Designing a nanobody against a PadR family regulator

The target is a PadR family transcriptional regulator from Actinomycetes. The site spans helices, strands and a loop rich in arginine, and the binder is a nanobody (VHH) of 114 residues.

Target sequence: MTTPTQAVLRVLLDGPEREHYGLELGTQAGLPSGTLYPILARLEQAGWVESRWEDPETHVHEGRPRRRYYRITPDGAEQSRAAIARAQRRRPVPGRLLRPGPVTGGGS

Starting nanobody: QVQLVESGGGLVQAGGSLRLSCAASGSIFGFESMGWYRQAPGKQRELVAAINYFGDIYYADSVKGRFTLSRDNAKNTVYLQMNSLKPEDTAVYYCNVLDIRSYWGQGTQVTVSS

The predicted pose of the binder on its target:
Amino acid sequence: MTTPTQAVLRVLLDGPEREHYGLELGTQAGLPSGTLYPILARLEQAGWVESRWEDPETHVHEGRPRRRYYRITPDGAEQSRAAIARAQRRRPVPGRLLRPGPVTGGGS
Amino acid sequence: QVQLVESGGGLVQAGGSLRLSCAASGSIFGFESMGWYRQAPGKQRELVAAINYFGDIYYADSVKGRFTLSRDNAKNTVYLQMNSLKPEDTAVYYCNVLDIRSYWGQGTQVTVSS
Repeated sequence: MTTPTQAVLRVLLDGPEREHYGLELGTQAGLPSGTLYPILARLEQAGWVESRWEDPETHVHEGRPRRRYYRITPDGAEQSRAAIARAQRRRPVPGRLLRPGPVTGGGS
Repeated sequence: QVQLVESGGGLVQAGGSLRLSCAASGSIFGFESMGWYRQAPGKQRELVAAINYFGDIYYADSVKGRFTLSRDNAKNTVYLQMNSLKPEDTAVYYCNVLDIRSYWGQGTQVTVSS
């Protein structure tokens, strides 16, 4: 689990029964849209997050494009807590000069 | 840091057309929605048209059917095709990334004479 993905999950877990839209998630997780939305897509494909488009009537009155809202699923909340706990027990080095898996990655 | 450069404004007679371009350079941080605003003298800046990350487009009622927004992701550029222009469309037009404060370009003047 990458540090950006962990940041997204922590925001969702802070309000597991609330819906969040992309700007809110990006702002709280400290992530730009180009990083945020691929993470949300993968989480939704895994069944950890669900999404919906806002009601057209709402965004018309506010004079802006439609927002997509995201919510962590019950399974996603359980799995996210477990995955974060596992990541915290290890020494993650996401996105840095990682060695190709320790010699074990040589084809085991 | 994002820099935005508007171009394509000018003087045109009512019923005419203009095409505005907005080129974004530097980091495109927080690029959820990008669009065009306008500000006429003595009025508040208003959103004219915007496109979100997923391609959903908003148009202000005053421009629906006359203005068309498009985006070229390879060039980090959005375009506003303005047709059937009216004197009421006279304003300085700005592009920006919605939901991010701080990055206004210099704008491009559109003047529509009757």

Numbering is sequential along each chain and follows no antibody scheme. At first the binder's CDR2 loop makes most of the contacts, facing target Tyr37, Trp53, Arg68 and the loop from Gly63 to Arg66. All structures and binding effects here are computed, not measured. Each design is built from and compared with the template, the best design so far, and its replacements carry forward only if it becomes the new template.

1. Binder phenylalanine 54 changes to valine and aspartate 56 to tyrosine. Phe54 rests against target Tyr37, Trp53 and Arg68, while Asp56 forms a salt bridge with target Arg66 and a hydrogen bond to its backbone. Predicted affinity decreases. The variant cannot be placed reliably, but losing both a ring and a charge pair is a plausible cause.

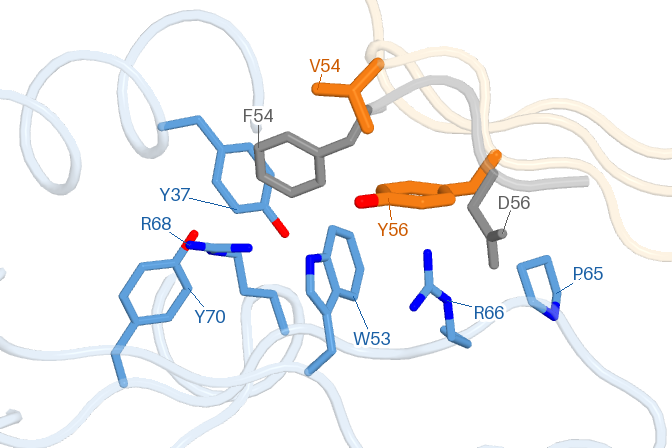
Aspartate 56 to tyrosine and phenylalanine 54 to valine on the template's pose, with old side chains gray, new ones orange, and target residues, including Tyr37, Trp53 and Arg66, blue. Only one of the repeated predictions is pictured each time, with dashes for its possible hydrogen bonds; the description keeps to bonds found in a majority of the models.

2. The binder replacements are asparagine 52 to arginine and tyrosine 53 to valine. Asn52 touches target Pro65 and hydrogen-bonds to the Arg66 backbone, and Tyr53 lies against target Tyr37. The design scores below the template and has no dependable pose. A long, positive side chain may sit poorly beside the target's arginines.

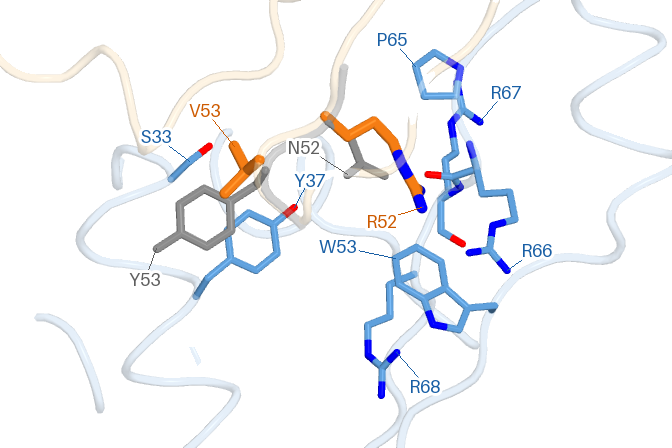
Asparagine 52 to arginine and tyrosine 53 to valine, overlaid near target Tyr37, Pro65 and Arg66.

3. Binder serine 33, which grazes target Pro65, changes to arginine, and phenylalanine 54, against target Tyr37, Trp53 and Arg68, to isoleucine. The result is a predicted loss. The new contacts are uncertain, though a branched side chain may be a poor substitute for a flat ring.

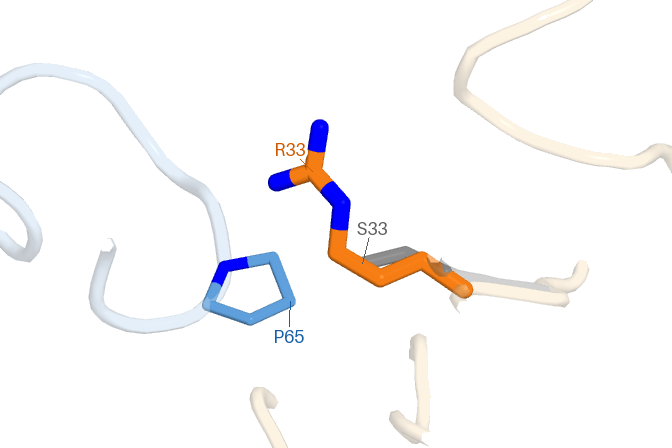
Binder serine 33 to arginine, overlaid near target Pro65.

4. This design changes binder tyrosine 53 to phenylalanine and, in CDR3, aspartate 99 to phenylalanine. Tyr53 contacts target Tyr37, while Asp99 only brushes target Leu23. The modelled interaction gets weaker. Both replacements remove polar groups, but without a reliable pose the contacts offer no explanation.

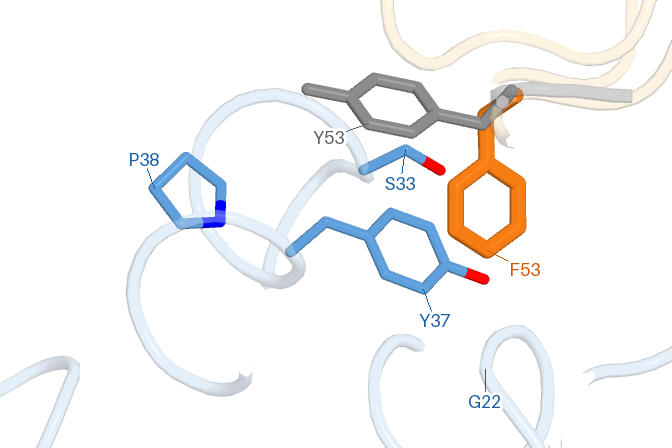
Tyrosine 53 to phenylalanine, overlaid near target Ser33, Tyr37 and Pro38.

5. Binder aspartate 56 changes to arginine and tyrosine 58 to tryptophan. Asp56 pairs with target Arg66, and Tyr58 lies along target Gly63, Arg64 and Pro65. This is expected to be a weaker binder. Its placement is uncertain, but the charge reversal probably turns attraction to Arg66 into repulsion.

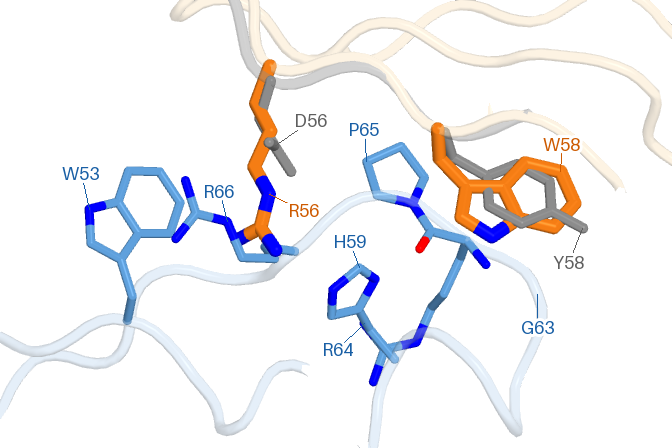
Aspartate 56 to arginine and tyrosine 58 to tryptophan, overlaid near target Gly63 to Arg66.

6. In CDR2, asparagine 52 changes to leucine and tyrosine 53 to phenylalanine. Asn52 meets target Pro65 and the Arg66 backbone, and Tyr53 meets target Tyr37. Predicted affinity decreases, and no clear pose emerges. Leucine is close to asparagine in size but cannot make its side-chain hydrogen bond, and the missing tyrosine hydroxyl may also matter.

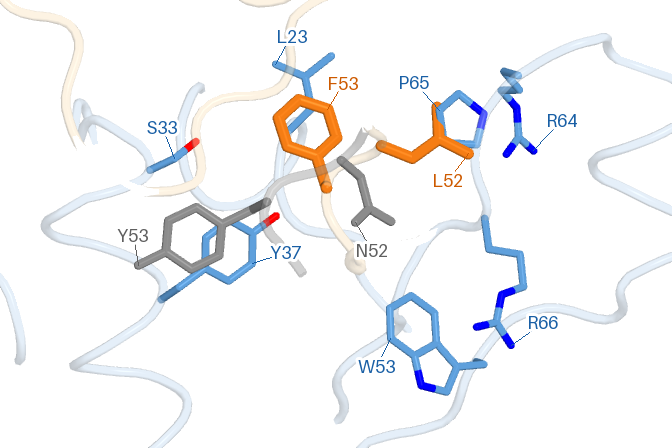
Asparagine 52 to leucine and tyrosine 53 to phenylalanine, overlaid near target Tyr37, Pro65 and Arg66.

7. Binder phenylalanine 31, in CDR1, changes to valine, and phenylalanine 54 to tryptophan. Phe31 hardly reaches target Ser33, while Phe54 sits against target Tyr37, Trp53 and Arg68. The design scores far above the template and takes its place. Trp54 keeps the same partners, and the Val31 backbone hydrogen-bonds to target Ser33. The backbone of binder Gly30 gains bonds to target Leu23 and Ser33, and binder Phe29 reaches target Gly26. The smaller valine may let CDR1 settle closer, although neither replacement is tested alone.

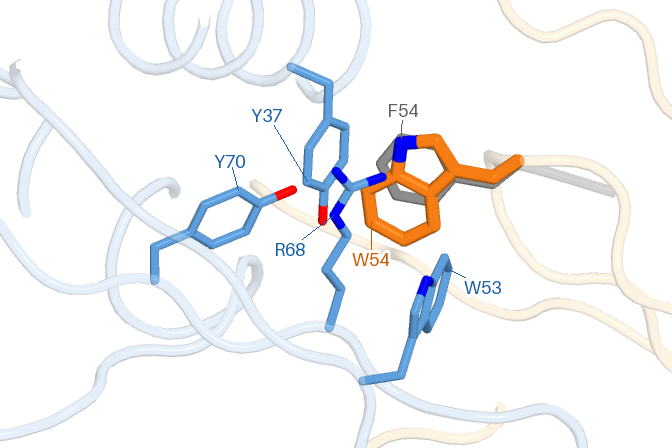
Phenylalanine 54 to tryptophan, with target Tyr37, Trp53, Arg68 and Tyr70.

8. Binder glycine 30 changes to asparagine and tyrosine 53 to glutamate. The glycine's backbone bonds to target Leu23, Ser33 and Tyr37, and the tyrosine leans on the last two. There is a large predicted loss, with no trustworthy pose. Asparagine may disturb the close backbone approach, and glutamate puts a charge where a ring made contact.

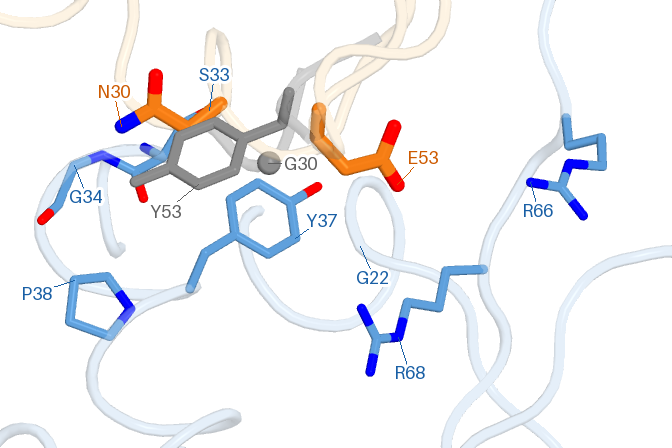
Binder glycine 30 to asparagine and tyrosine 53 to glutamate, overlaid near target Ser33, Gly34 and Tyr37.

9. The single replacement is binder phenylalanine 29 to aspartate. The ring covers target Gly26, Thr27, Gly30, Leu31 and Pro32. Predicted affinity increases, and this design becomes the template. Asp29 makes no lasting contact, and the pose shifts. Binder Gly30 trades its earlier hydrogen bonds for one to the backbone of target Gly34, while binder Glu32 gains contact with target Leu23 and a hydrogen bond to target Ser33. The benefit seems to come from this repositioning.

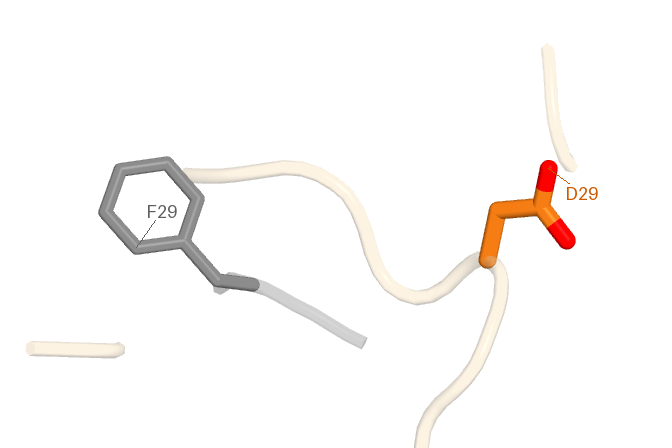
Phenylalanine 29 to aspartate, with the old binder laid onto the new pose.

10. In CDR3, aspartate 99 changes to asparagine and arginine 101 to proline. In this template Asp99 touches target Pro32 and hydrogen-bonds to both backbone and side chain of target Ser33, while Arg101 has no steady partner. The modelled interaction gets much weaker, and the pose is unresolved. A neutral amide may accept those bonds less well, or proline may distort the loop.

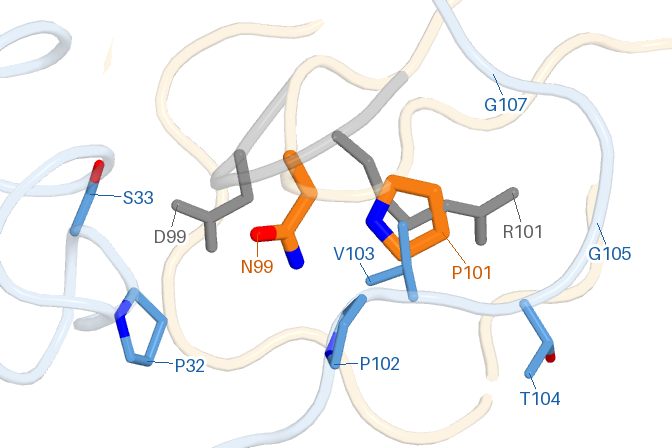
Aspartate 99 to asparagine and arginine 101 to proline, overlaid near target Pro32, Ser33 and Val103.

11. Binder isoleucine 100, which rests on target Gly30, Leu31 and Pro32, changes to tyrosine. Predicted affinity is essentially unchanged, so the template keeps isoleucine. Tyrosine covers the same residues, and binder Asp99 adds contact with target Ser33. This patch appears to accept either an aliphatic or an aromatic side chain.

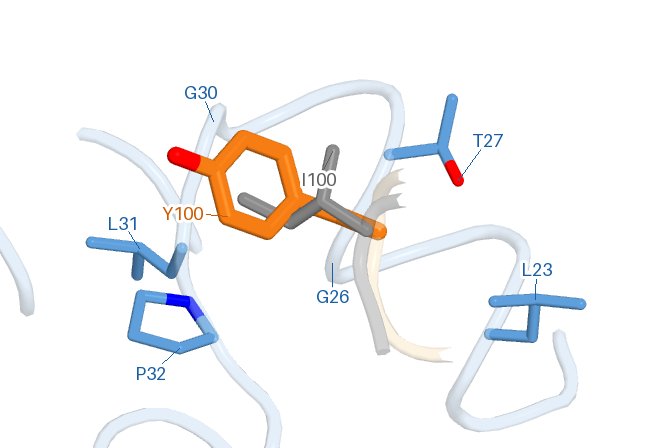
Isoleucine 100 to tyrosine, with target Gly30, Leu31 and Pro32.

12. Binder aspartate 99 changes to serine and tyrosine 103 to phenylalanine. Asp99 engages target Pro32 and Ser33, whereas Tyr103 makes no persistent contact. The design scores far below the template and cannot be positioned with confidence. Serine, shorter and uncharged, probably fails to reproduce aspartate's hydrogen bonds, though the other replacement may contribute.

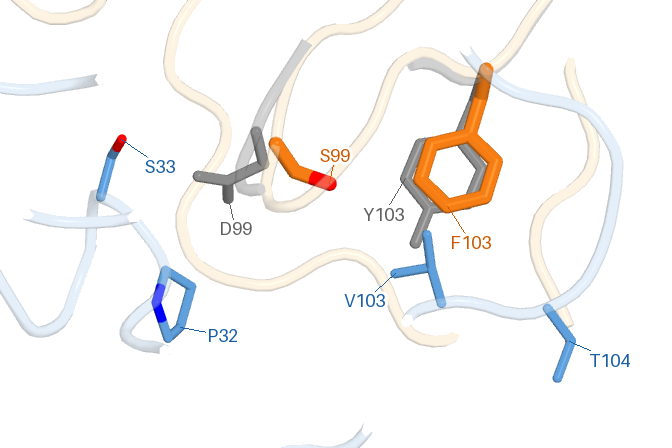
Aspartate 99 to serine and tyrosine 103 to phenylalanine, overlaid near target Pro32 and Ser33.

13. Binder tryptophan 54 returns to phenylalanine, and aspartate 56 changes to glutamate. Trp54 contacts target Tyr37, Trp53 and Arg68, while Asp56 now only skims target Trp53 and Arg66. This is expected to be a stronger binder, and it becomes the template. Phe54 keeps the same neighbours, and Glu56 settles against target Trp53 and Arg66. Glutamate's extra methylene plausibly supplies the missing reach, but the two effects cannot be separated.

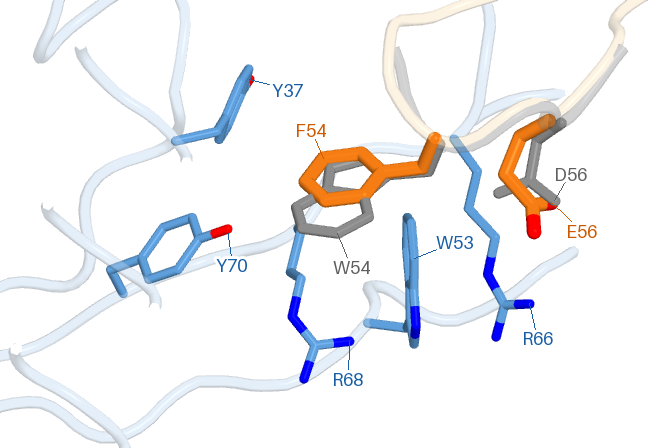
Tryptophan 54 to phenylalanine and aspartate 56 to glutamate, with target Tyr37, Trp53, Arg66 and Arg68.

14. Binder valine 31 changes to phenylalanine, as does tyrosine 53. Val31 now lightly touches target Ser33, and Tyr53 lies against target Ser33 and Tyr37. Predicted affinity decreases. Phe31 stays marginal, and Phe53 retains only Tyr37. Binder Glu32 loses its bond to target Ser33, and binder Asp29 takes over from Gly30 in bonding to target Gly34. A poorer fit around target Ser33 may be responsible, even though binder Asp99 gains contact there.

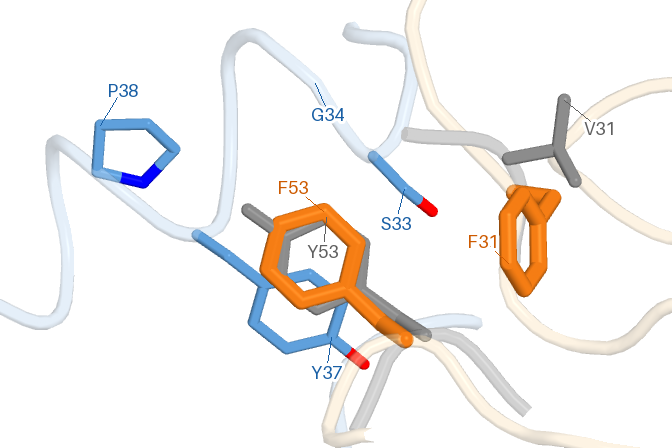
Valine 31 and tyrosine 53 to phenylalanine, with target Ser33, Gly34 and Tyr37.

15. Binder tyrosine 58, lying along target Gly63, Arg64 and Pro65, changes to glutamine. The modelled interaction gets weaker. Gln58 hydrogen-bonds to target His59 and the Arg66 backbone, but binder Ala50 and Asn52 leave target Pro65, and Asn52 loses its own bond to Arg66. The ring probably holds this target loop against CDR2, a role that new hydrogen bonds do not fill.

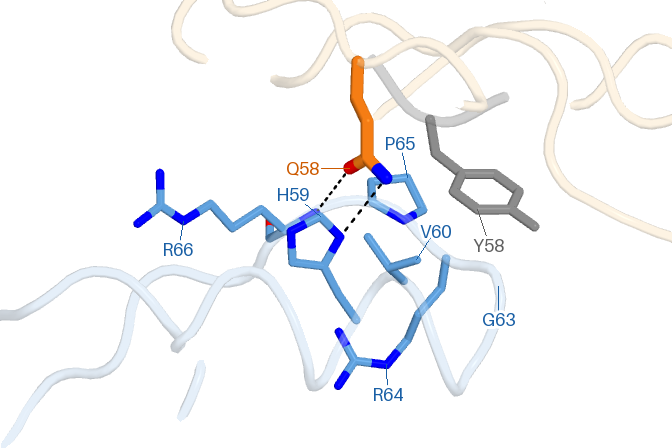
Tyrosine 58 to glutamine, with target His59, Pro65 and Arg66.

16. Binder glycine 30 changes to leucine and phenylalanine 54 to tyrosine. The glycine shares a backbone hydrogen bond with target Gly34, and Phe54 meets target Tyr37, Trp53 and Arg68. The outcome is a predicted loss. Those contacts persist, and Tyr54 adds a hydrogen bond to target Tyr70. However, binder Glu32 loses its packing against target Tyr37 and bonds to target Ser33 through its backbone instead of its side chain, while binder Tyr53 slips off that serine. These disturbances may outweigh the added bond.

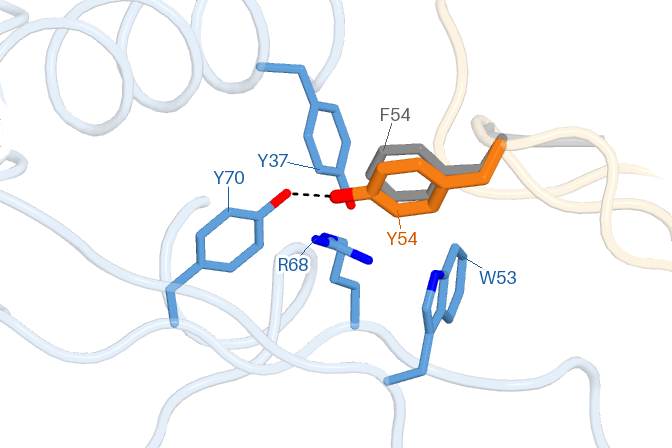
Phenylalanine 54 to tyrosine, with target Tyr37, Trp53, Arg68 and Tyr70.

17. Binder aspartate 99 changes to phenylalanine and isoleucine 100 to methionine. Asp99 bonds to target Ser33, and Ile100 covers target Gly30 to Pro32. Predicted affinity decreases sharply. Neither new residue holds a steady contact, the pose shifts, and binder Gly30 loses its bond to target Gly34. Since phenylalanine cannot replace aspartate's hydrogen bonds, CDR3 has probably lost an anchor.

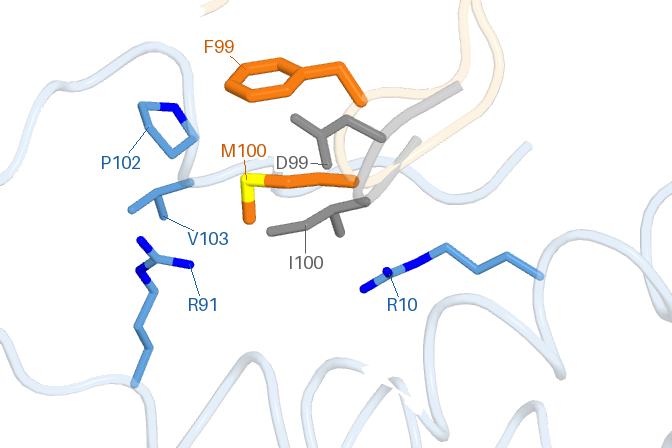
Aspartate 99 to phenylalanine and isoleucine 100 to methionine, with the old binder laid onto the new pose near target Arg10, Arg91, Pro102 and Val103.

Design 13 is the best overall. It scores far above the starting nanobody, and its interface is predicted with confidence. Its net replacements are phenylalanine 29 to aspartate, phenylalanine 31 to valine and aspartate 56 to glutamate.

Final nanobody: QVQLVESGGGLVQAGGSLRLSCAASGSIDGVESMGWYRQAPGKQRELVAAINYFGEIYYADSVKGRFTLSRDNAKNTVYLQMNSLKPEDTAVYYCNVLDIRSYWGQGTQVTVSS

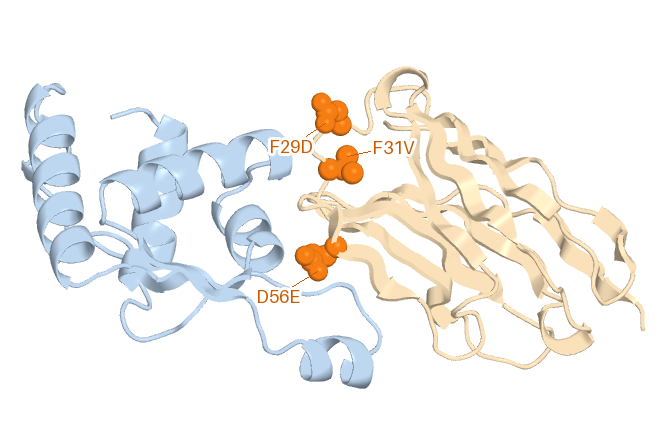
The final complex, with the target pale blue, the binder pale orange and side chains that differ from the start as orange spheres.

The predictions favor a binder that meets the region around target Ser33 with well-placed polar groups. Binder Asp99 and Glu32 hydrogen-bond to that serine, Tyr53 rests on it and on target Tyr37, and binder Gly30 offers its backbone to target Gly34. Nearby, binder Leu98 covers target Leu23, and position 100 takes isoleucine or tyrosine about equally well. The favored CDR1 has aspartate at 29 and valine at 31 in place of bulky rings.

In CDR2, the predictions favor phenylalanine or tryptophan at 54, against target Tyr37, Trp53 and Arg68, and an acidic residue at 56 that reaches target Arg66. Binder Tyr58, Ala50 and Asn52 together cradle target Pro65.

They argue against exchanging the ring at 58 for glutamine. They also disfavor removing Asp99, replacing binder Gly30, Asn52 or Tyr53, placing an aliphatic side chain at 54, or reversing the charge at 56, although these cautions all rest on paired replacements. An added hydrogen bond is not expected to help when it costs the surrounding fit.